# Variants of a nanobody designed against an Aureimonas lysozyme inhibitor domain protein

Target, a C-type lysozyme inhibitor domain-containing protein from Aureimonas: MKRVRKALAVLLASVGGAQADPLTLDLPGTPERMRFTYECSDGVARVVEYVNLPDNDLALVEAGSSRRLFVGVIAASGAKYAAGAQVWWSKGSEASLLDVTKGDAPIAECQQSRKGSRG

Starting nanobody (VHH): QVQLVETGGGLVQPGGSLRLSCTASGFTFRGRAMNWVRQAPGKGLEWLSGIGGRTDITYYADSVKGRFTISRDNAKNTLYLQMNSLQPDDTAVYFCAKEFAGPYADGGGTLDFAFWGQGTQVTVSS

This is the structural model for those sequences.
Amino acid sequence: MKRVRKALAVLLASVGGAQADPLTLDLPGTPERMRFTYECSDGVARVVEYVNLPDNDLALVEAGSSRRLFVGVIAASGAKYAAGAQVWWSKGSEASLLDVTKGDAPIAECQQSRKGSRG
Amino acid sequence: QVQLVETGGGLVQPGGSLRLSCTASGFTFRGRAMNWVRQAPGKGLEWLSGIGGRTDITYYADSVKGRFTISRDNAKNTLYLQMNSLQPDDTAVYFCAKEFAGPYADGGGTLDFAFWGQGTQVTVSS
Repeated sequence: MKRVRKALAVLLASVGGAQADPLTLDLPGTPERMRFTYECSDGVARVVEYVNLPDNDLALVEAGSSRRLFVGVIAASGAKYAAGAQVWWSKGSEASLLDVTKGDAPIAECQQSRKGSRG
Repeated sequence: QVQLVETGGGLVQPGGSLRLSCTASGFTFRGRAMNWVRQAPGKGLEWLSGIGGRTDITYYADSVKGRFTISRDNAKNTLYLQMNSLQPDDTAVYFCAKEFAGPYADGGGTLDFAFWGQGTQVTVSS
């Protein structure tokens, strides 16, 4: 019998932490990008990067540590972007965050705190 | 750089018609919503009409609905406004404009467009 010991530990060290690479989407066209900071009624500042492509409209909405991709959908006015049950609805310098499971009222009403920039 | 250039303004008699053009450059015109706005002498900006970038859905202010028609030609990067039954109250400088992200500002809200043309004068008088 043996011994035990050793352990080998196996040293799981080799497993850890590979850093995740950023997702890259190979979408056609040259993107037009603009970023705005919004001050919102729920006290959460949001930084939104809009990405315009010939066939795709995207909004990257960052709130605190969260960053979520919203995809453009048809709207009667302004621009609507959806992510699951949430809708980001921009109109000029104003925007609303809606949750379609929580009634008609926006869960946040937001205004741009500065002009957009390209970059 | 985004550039918008309006043409086609001029002097016209009441009841007449005029067609404005807005030639766009510096961005991918297809897929972007476009708008017409005017400013009459001594008055503020008035949103008139918008056209969607992907669906050709059109919107009009009540003051021009039925008389004005917005359209676009994506192959020529050109936005149009056909104006019929013109009246003296339609005298204004006419601008094309776009938001960076949206199809148009609400006609009753702010006119906070990111990009504007230089405007073209329309004068309706006998």

The site comprised target strands and loops. In the starting model, binder Thr28, Arg30 and Arg32 (CDR1) and Arg54 (CDR2) engaged the target from Asn52 to Asp57, while binder Tyr59 (CDR2) reached target Ala75 and Ala76. CDR3 lay across target Glu32, Met34, Tyr50 and Tyr81 and extended to Lys91 and Ser93. Numbering is sequential along each chain and follows no antibody scheme.

All structures and outcomes were computed, and none was confirmed by experiment. Each mutant was made from, and compared with, the best design so far, called the template.

## Glu99Asp/Tyr104Phe

Carrying Glu99Asp/Tyr104Phe in CDR3, the binder was predicted to bind about as well as the template, which was retained. Either acid at position 99 only grazed target Gly92. Binder Tyr104 had skimmed target Gly78, whereas phenylalanine, lacking the hydroxyl, packed against Val73 and Ile74. Binder Phe115 also met target Met34, but the added packing brought no net benefit.

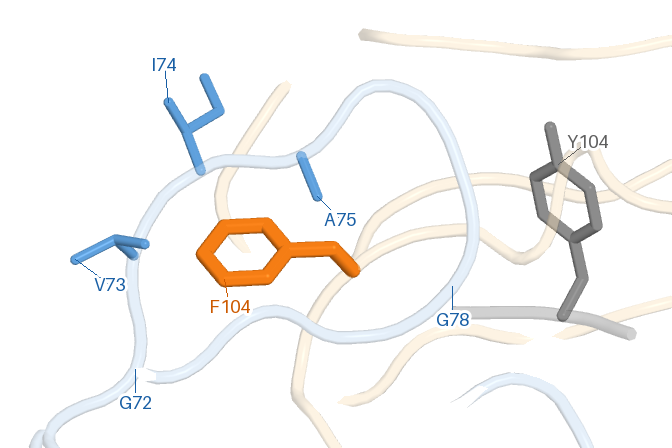
Tyr104Phe near target Val73, Ile74 and Gly78, with the old binder overlaid on the new pose, the old side chain gray, the new one orange and target residues blue. Dashes in these pictures mark polar contacts in a single prediction; the description keeps to bonds found in a majority of the models.

## Asp106Ser

Once Asp106Ser was made in CDR3, the modelled interaction stayed about the same, and the edit was not kept. The aspartate had formed a salt bridge with target Lys91, while serine found no stable partner. Binder Phe115 again gained contact with target Met34. The salt bridge seemed dispensable in this template.

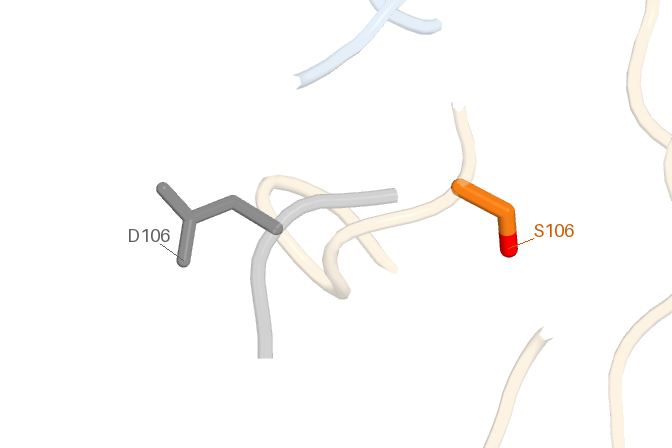
Asp106Ser, with the old binder overlaid on the new pose and no target residue close enough to draw.

## Arg32His

Arg32His in CDR1 appeared to impair predicted binding and was rejected. The arginine had packed against and hydrogen-bonded to target Asn52 and formed a salt bridge with Asp57. The mutant could not be placed reliably, but histidine, shorter and mostly neutral, would probably struggle to replace that charge pair.

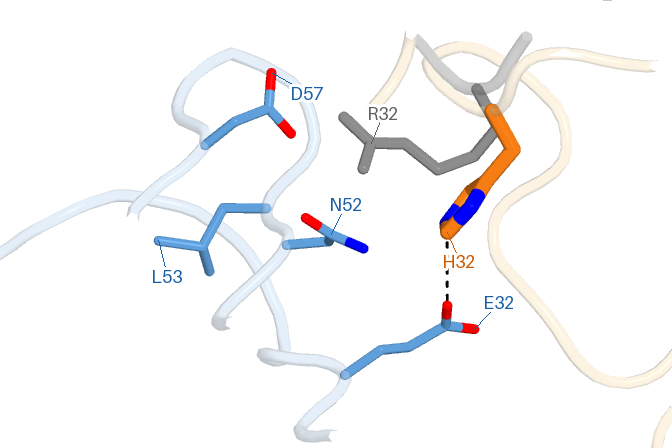
Arg32His with target Glu32, Asn52, Leu53 and Asp57.

## Gly107Pro

With Gly107Pro in CDR3, the binder improved in computed binding and became the template. Glycine had made no lasting contact, and proline only brushed target Ala76 and Ser77. New packing arose elsewhere, as binder Glu99, Phe100 and Tyr104 settled against target Gly92, Asn52 and Ala75, respectively. Proline restricts the backbone and may have held the loop in a shape suited to the site.

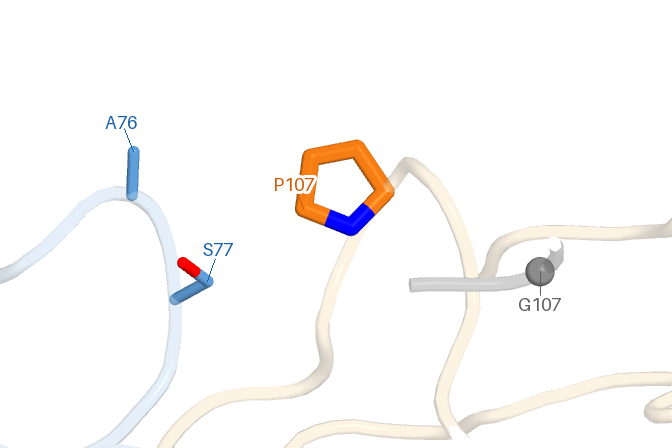
Gly107Pro near target Ala76 and Ser77, with the old binder overlaid on the new pose.

## Asp106Ser

When Asp106Ser was made in the new template, the predicted interaction was severely undermined, and the edit was discarded. Here the aspartate rested against target Ser77, as did serine. However, binder Arg30, Glu99 and Tyr104 lost their packing against target Pro54, Gly92 and Ser77, respectively. Beside Pro107, the aspartate may have supported the loop's conformation, making a previously neutral edit costly.

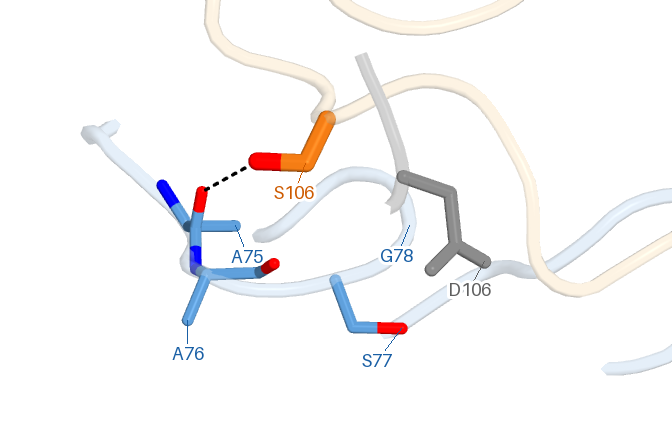
Asp106Ser near target Ala75 to Gly78, with the old binder overlaid on the new pose.

## Asp112Asn

Asp112Asn in CDR3 appeared to weaken modelled binding greatly and was not retained. The aspartate had lain against target Gly92 and Ser93, hydrogen-bonding to both the backbone and side chain of Ser93. No dependable pose emerged for the mutant. Since asparagine is similar in size, the loss suggested a need for the charged carboxylate, whose oxygens both accept hydrogen bonds.

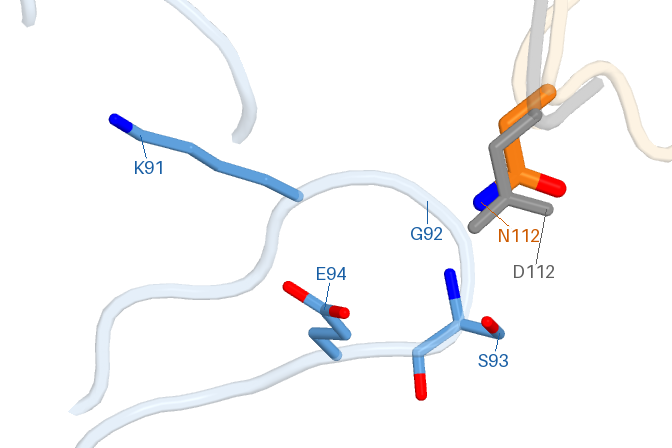
Asp112Asn with target Lys91, Gly92, Ser93 and Glu94.

## Gly26Arg/Ala114His

Carrying Gly26Arg/Ala114His, the binder was greatly improved in predicted binding, and both edits entered the template. Position 26 in CDR1 only grazed target Glu32, before and after. In CDR3, Ala114 had lacked a steady partner, whereas histidine packed against target Phe36 and Gly92 and hydrogen-bonded to Gln112. Its polar ring suited this mixed surface and offered the more visible explanation, but neither edit was tested alone, so the credit could not be assigned.

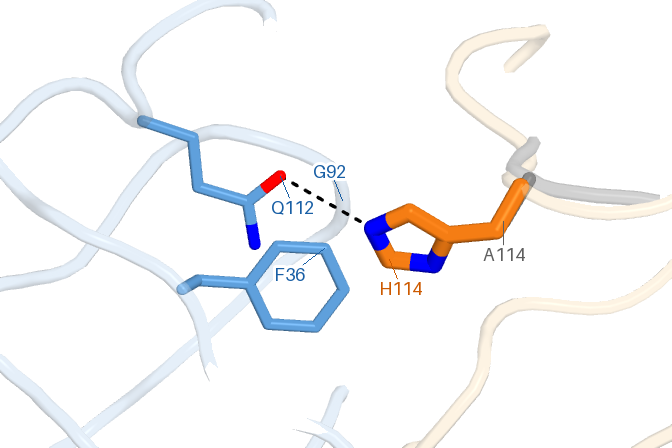
Ala114His with target Phe36, Gly92 and Gln112.

## Asp106Ser

Once Asp106Ser was added to this template, the computed interaction was much weaker, so aspartate stayed. Its packing against target Ser77 gave way to glancing contacts between serine and target Ser77 and Gly78. Both templates containing Pro107 thus depended on Asp106, consistent with a role specific to that loop shape.

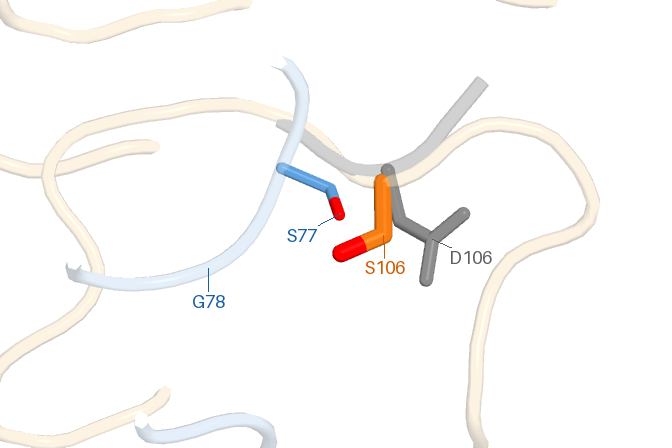
Asp106Ser with target Ser77 and Gly78.

## Phe100Ile

Phe100Ile in CDR3 appeared to impair predicted binding severely and was dropped. Phenylalanine had packed across target Glu32, Arg33, Met34, Phe36, Tyr50 and Asn52, with its backbone hydrogen-bonded to Asn52. The mutant's placement was uncertain. The smaller, branched isoleucine probably could not cover these strands as a flat aromatic ring did.

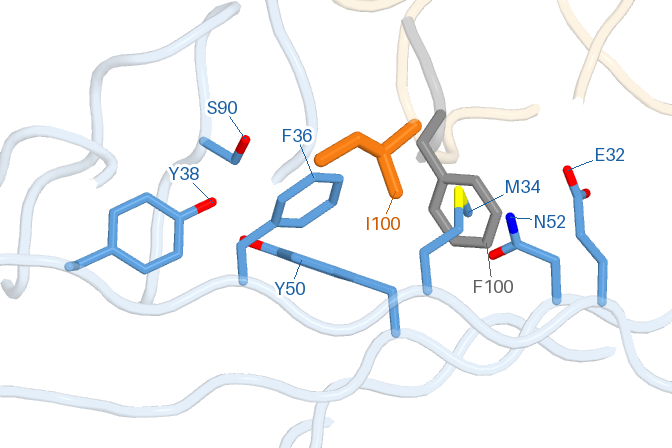
Phe100Ile with target residues including Met34, Phe36, Tyr50 and Asn52.

## Ala101Lys

With Ala101Lys in CDR3, the binder was expected to bind far less well, and the template stood. Alanine's methyl group had rested on target Tyr50, while the lysine mutant gave no trustworthy pose. A long, charged side chain may have been too large for this space, and the nearby target Lys91 could have added repulsion.

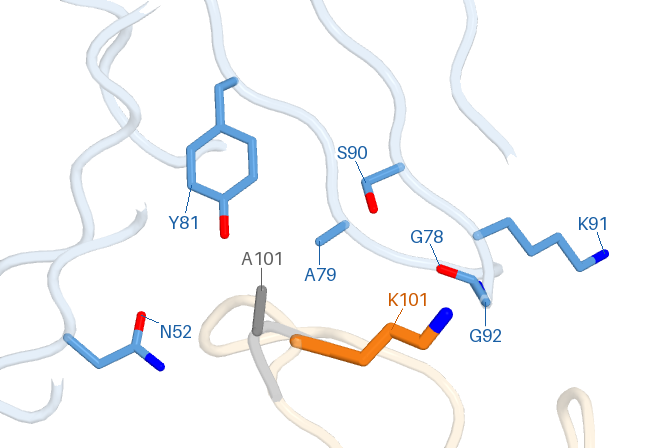
Ala101Lys with target residues including Asn52, Tyr81, Ser90 and Lys91.

## Tyr104Ile

After Tyr104Ile was made in CDR3, the modelled interaction was sharply undermined, and the edit was rejected. Tyrosine had packed along target Ile74, Ala75 and Ser77, with a backbone hydrogen bond to Gly78. Isoleucine kept only the Ser77 contact. Binder Glu99, Phe100 and Asp106 also lost packing against target Gly92, Phe36 and Ser77, respectively. Together with the earlier tolerance of phenylalanine, albeit in a double mutant of another template, this suggested a preference for an aromatic ring.

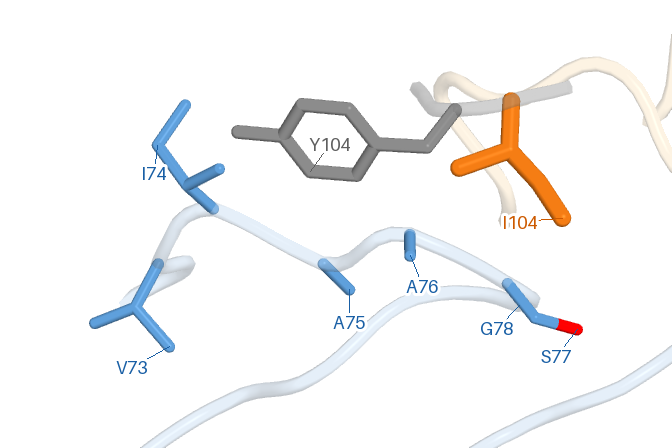
Tyr104Ile with target Val73 to Gly78.

## Arg32Asn

Arg32Asn appeared to reduce computed binding greatly and was not kept. The arginine's hydrogen bond to target Asn52 and salt bridge with Asp57 disappeared, leaving asparagine in faint contact with target Glu32 and Asn52. Polarity alone seemed insufficient without arginine's reach and charge.

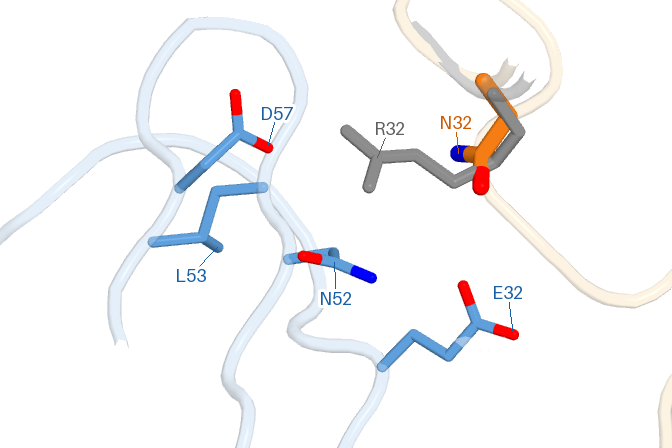
Arg32Asn with target Glu32, Asn52, Leu53 and Asp57.

## Ala105Phe

Carrying Ala105Phe in CDR3, the binder was strongly impaired in predicted binding and was set aside. Alanine had lightly touched target Ala76 and Ser77, and the ring merely skimmed these and Gly78. Meanwhile, binder Asp112 lost packing against target Ser93, and binder His114 lost its hydrogen bond to target Gln112. The extra bulk may have shifted CDR3 without gaining a firm contact.

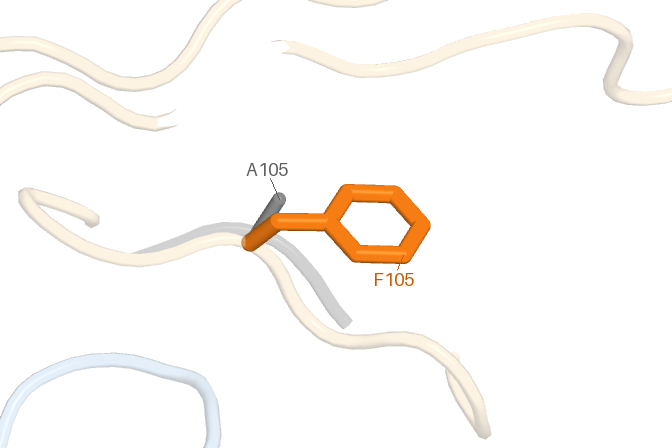
Ala105Phe, with no target residue near enough to be drawn.

## Pro103Ala

Once Pro103Ala was made in CDR3, the predicted interaction was strengthened, and the mutant became the template. Proline's packing against target Ala79 was replaced by a hydrogen bond between the backbones of alanine and target Gly78. Alanine has the amide hydrogen that proline lacks and allows more backbone freedom, either of which could have enabled this pairing.

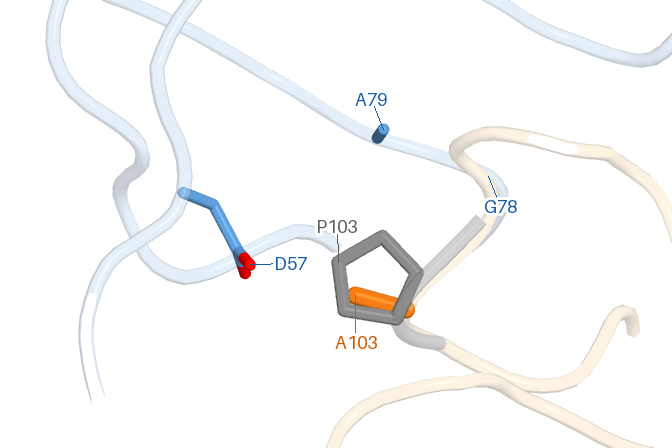
Pro103Ala with target Asp57, Gly78 and Ala79.

## Phe100Arg/Asp112Ser

Phe100Arg/Asp112Ser appeared to damage modelled binding severely, and neither edit was kept. The pair removed both the ring lying on the target strands around Met34 and Tyr50 and the carboxylate bonded to target Ser93. No reliable pose was obtained. Each position had been sensitive to a different single edit, but their shares in this loss could not be separated.

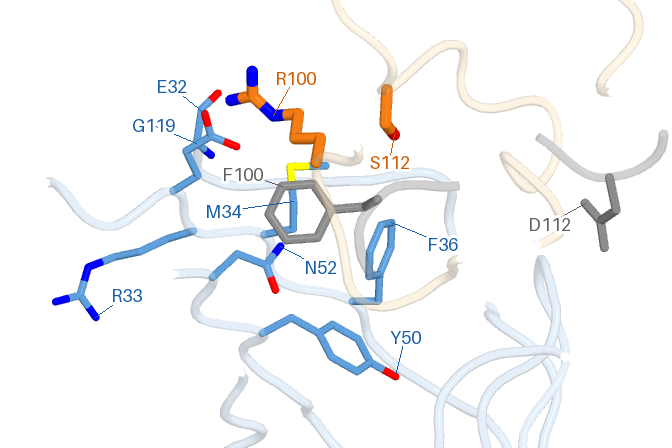
Phe100Arg/Asp112Ser with target residues including Met34, Phe36, Tyr50 and Asn52.

## Thr28Tyr

With Thr28Tyr in CDR1, the binder improved in computed binding, and the edit was carried forward. Tyrosine preserved threonine's backbone hydrogen bond to target Glu32 and its packing against Leu53 and Pro54. It added packing against target Thr30, Glu32 and Asn52 and a hydrogen bond to the Thr30 backbone. The wider coverage of a hydroxyl-tipped ring apparently outweighed the loss of packing between binder Arg30 and target Pro54.

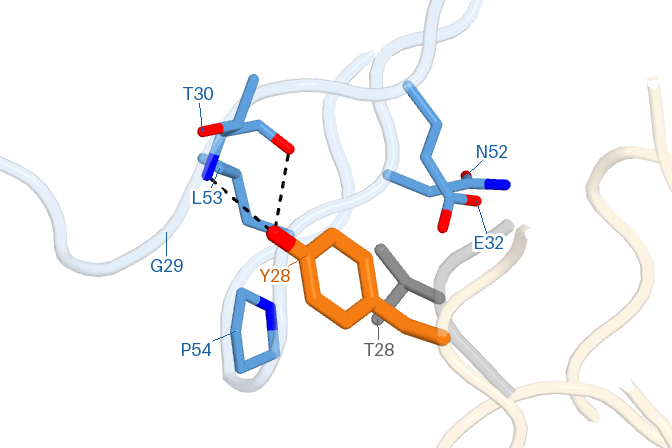
Thr28Tyr with target residues including Thr30, Glu32, Asn52, Leu53 and Pro54.

## Gly102Arg

When Gly102Arg was made in CDR3, the predicted interaction deteriorated greatly, so glycine was retained. Glycine had grazed target Gly78 and Ala79. Arginine packed against Gly78, but binder Arg54 lost packing against target Asp55, as did binder Glu99 and His114 against target Gly92. Accommodating the large side chain may have displaced the binder.

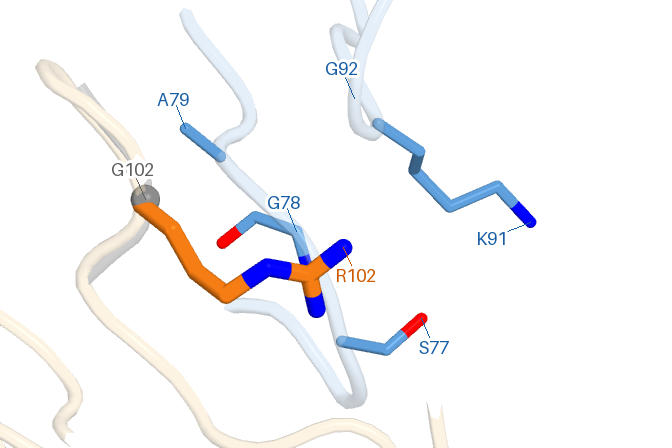
Gly102Arg with target Ser77, Gly78, Ala79, Lys91 and Gly92.

## Arg32Gln

Arg32Gln appeared to impair modelled binding heavily and was rejected. Glutamine scarcely reached target Asn52 and reproduced neither the arginine's hydrogen bond there nor its salt bridge with target Asp57. Binder Arg30 also lost its hydrogen bond to the target Pro54 backbone and its salt bridge with Asp55, suggesting that binder Arg32 helped to position neighbouring CDR1 residues.

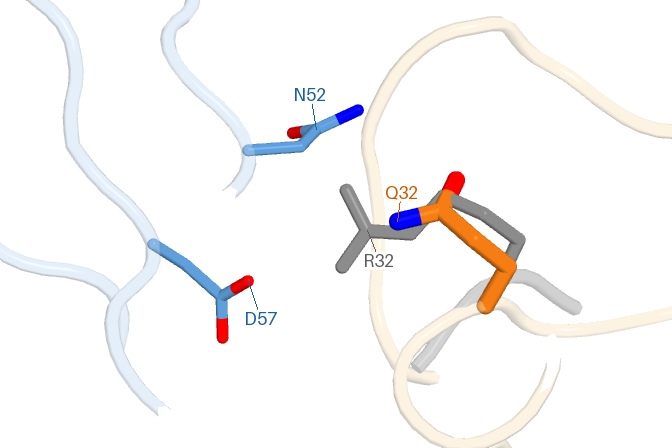
Arg32Gln with target Asn52 and Asp57.

## The resulting design and the target's preferences

The best design carried Gly26Arg/Thr28Tyr/Pro103Ala/Gly107Pro/Ala114His. It was predicted to bind far better than the starting nanobody, with a confidently modelled interface.

Final sequence: QVQLVETGGGLVQPGGSLRLSCTASRFYFRGRAMNWVRQAPGKGLEWLSGIGGRTDITYYADSVKGRFTISRDNAKNTLYLQMNSLQPDDTAVYFCAKEFAGAYADPGGTLDFHFWGQGTQVTVSS

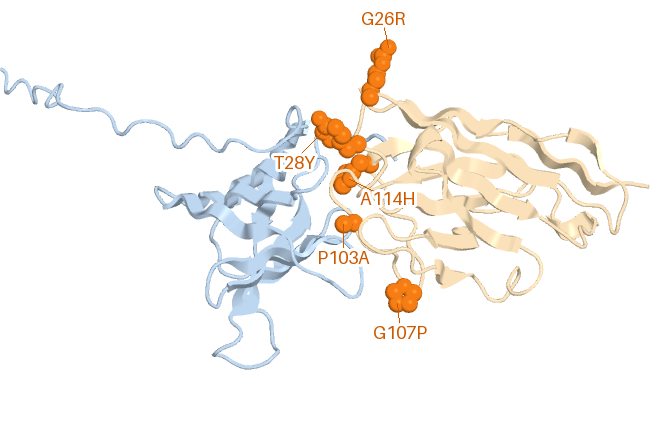
The whole final complex, with the target pale blue, the binder pale orange and side chains differing from the start shown as orange spheres.

On the target's strands, the predictions favored an aromatic ring at binder position 100, covering target Met34 and Tyr50, beside a small alanine at 101. The acidic patch of target Asp55 and Asp57 was matched by long, positive side chains at binder positions 30, 32 and 54, although only 32 was varied. Binder Tyr28 extended the interface to target Thr30. Around target Gly92 and Ser93, the models favored binder Asp112, accompanied by Glu99 and by His114, whose benefit was seen only together with Arg26.

Along the target loop from Val73 to Gly78, the predictions favored an aromatic residue at binder position 104, a backbone free to hydrogen-bond at 103, and proline at 107 with aspartate beside it at 106. They disfavored bulky replacements at 101, 102 and 105, isoleucine in place of the rings at 100 and 104, shorter neutral residues at 32, and loss of the carboxylate at 112. Tolerance in one template did not guarantee tolerance in the next, so an apparently free position merited retesting after its loop had changed.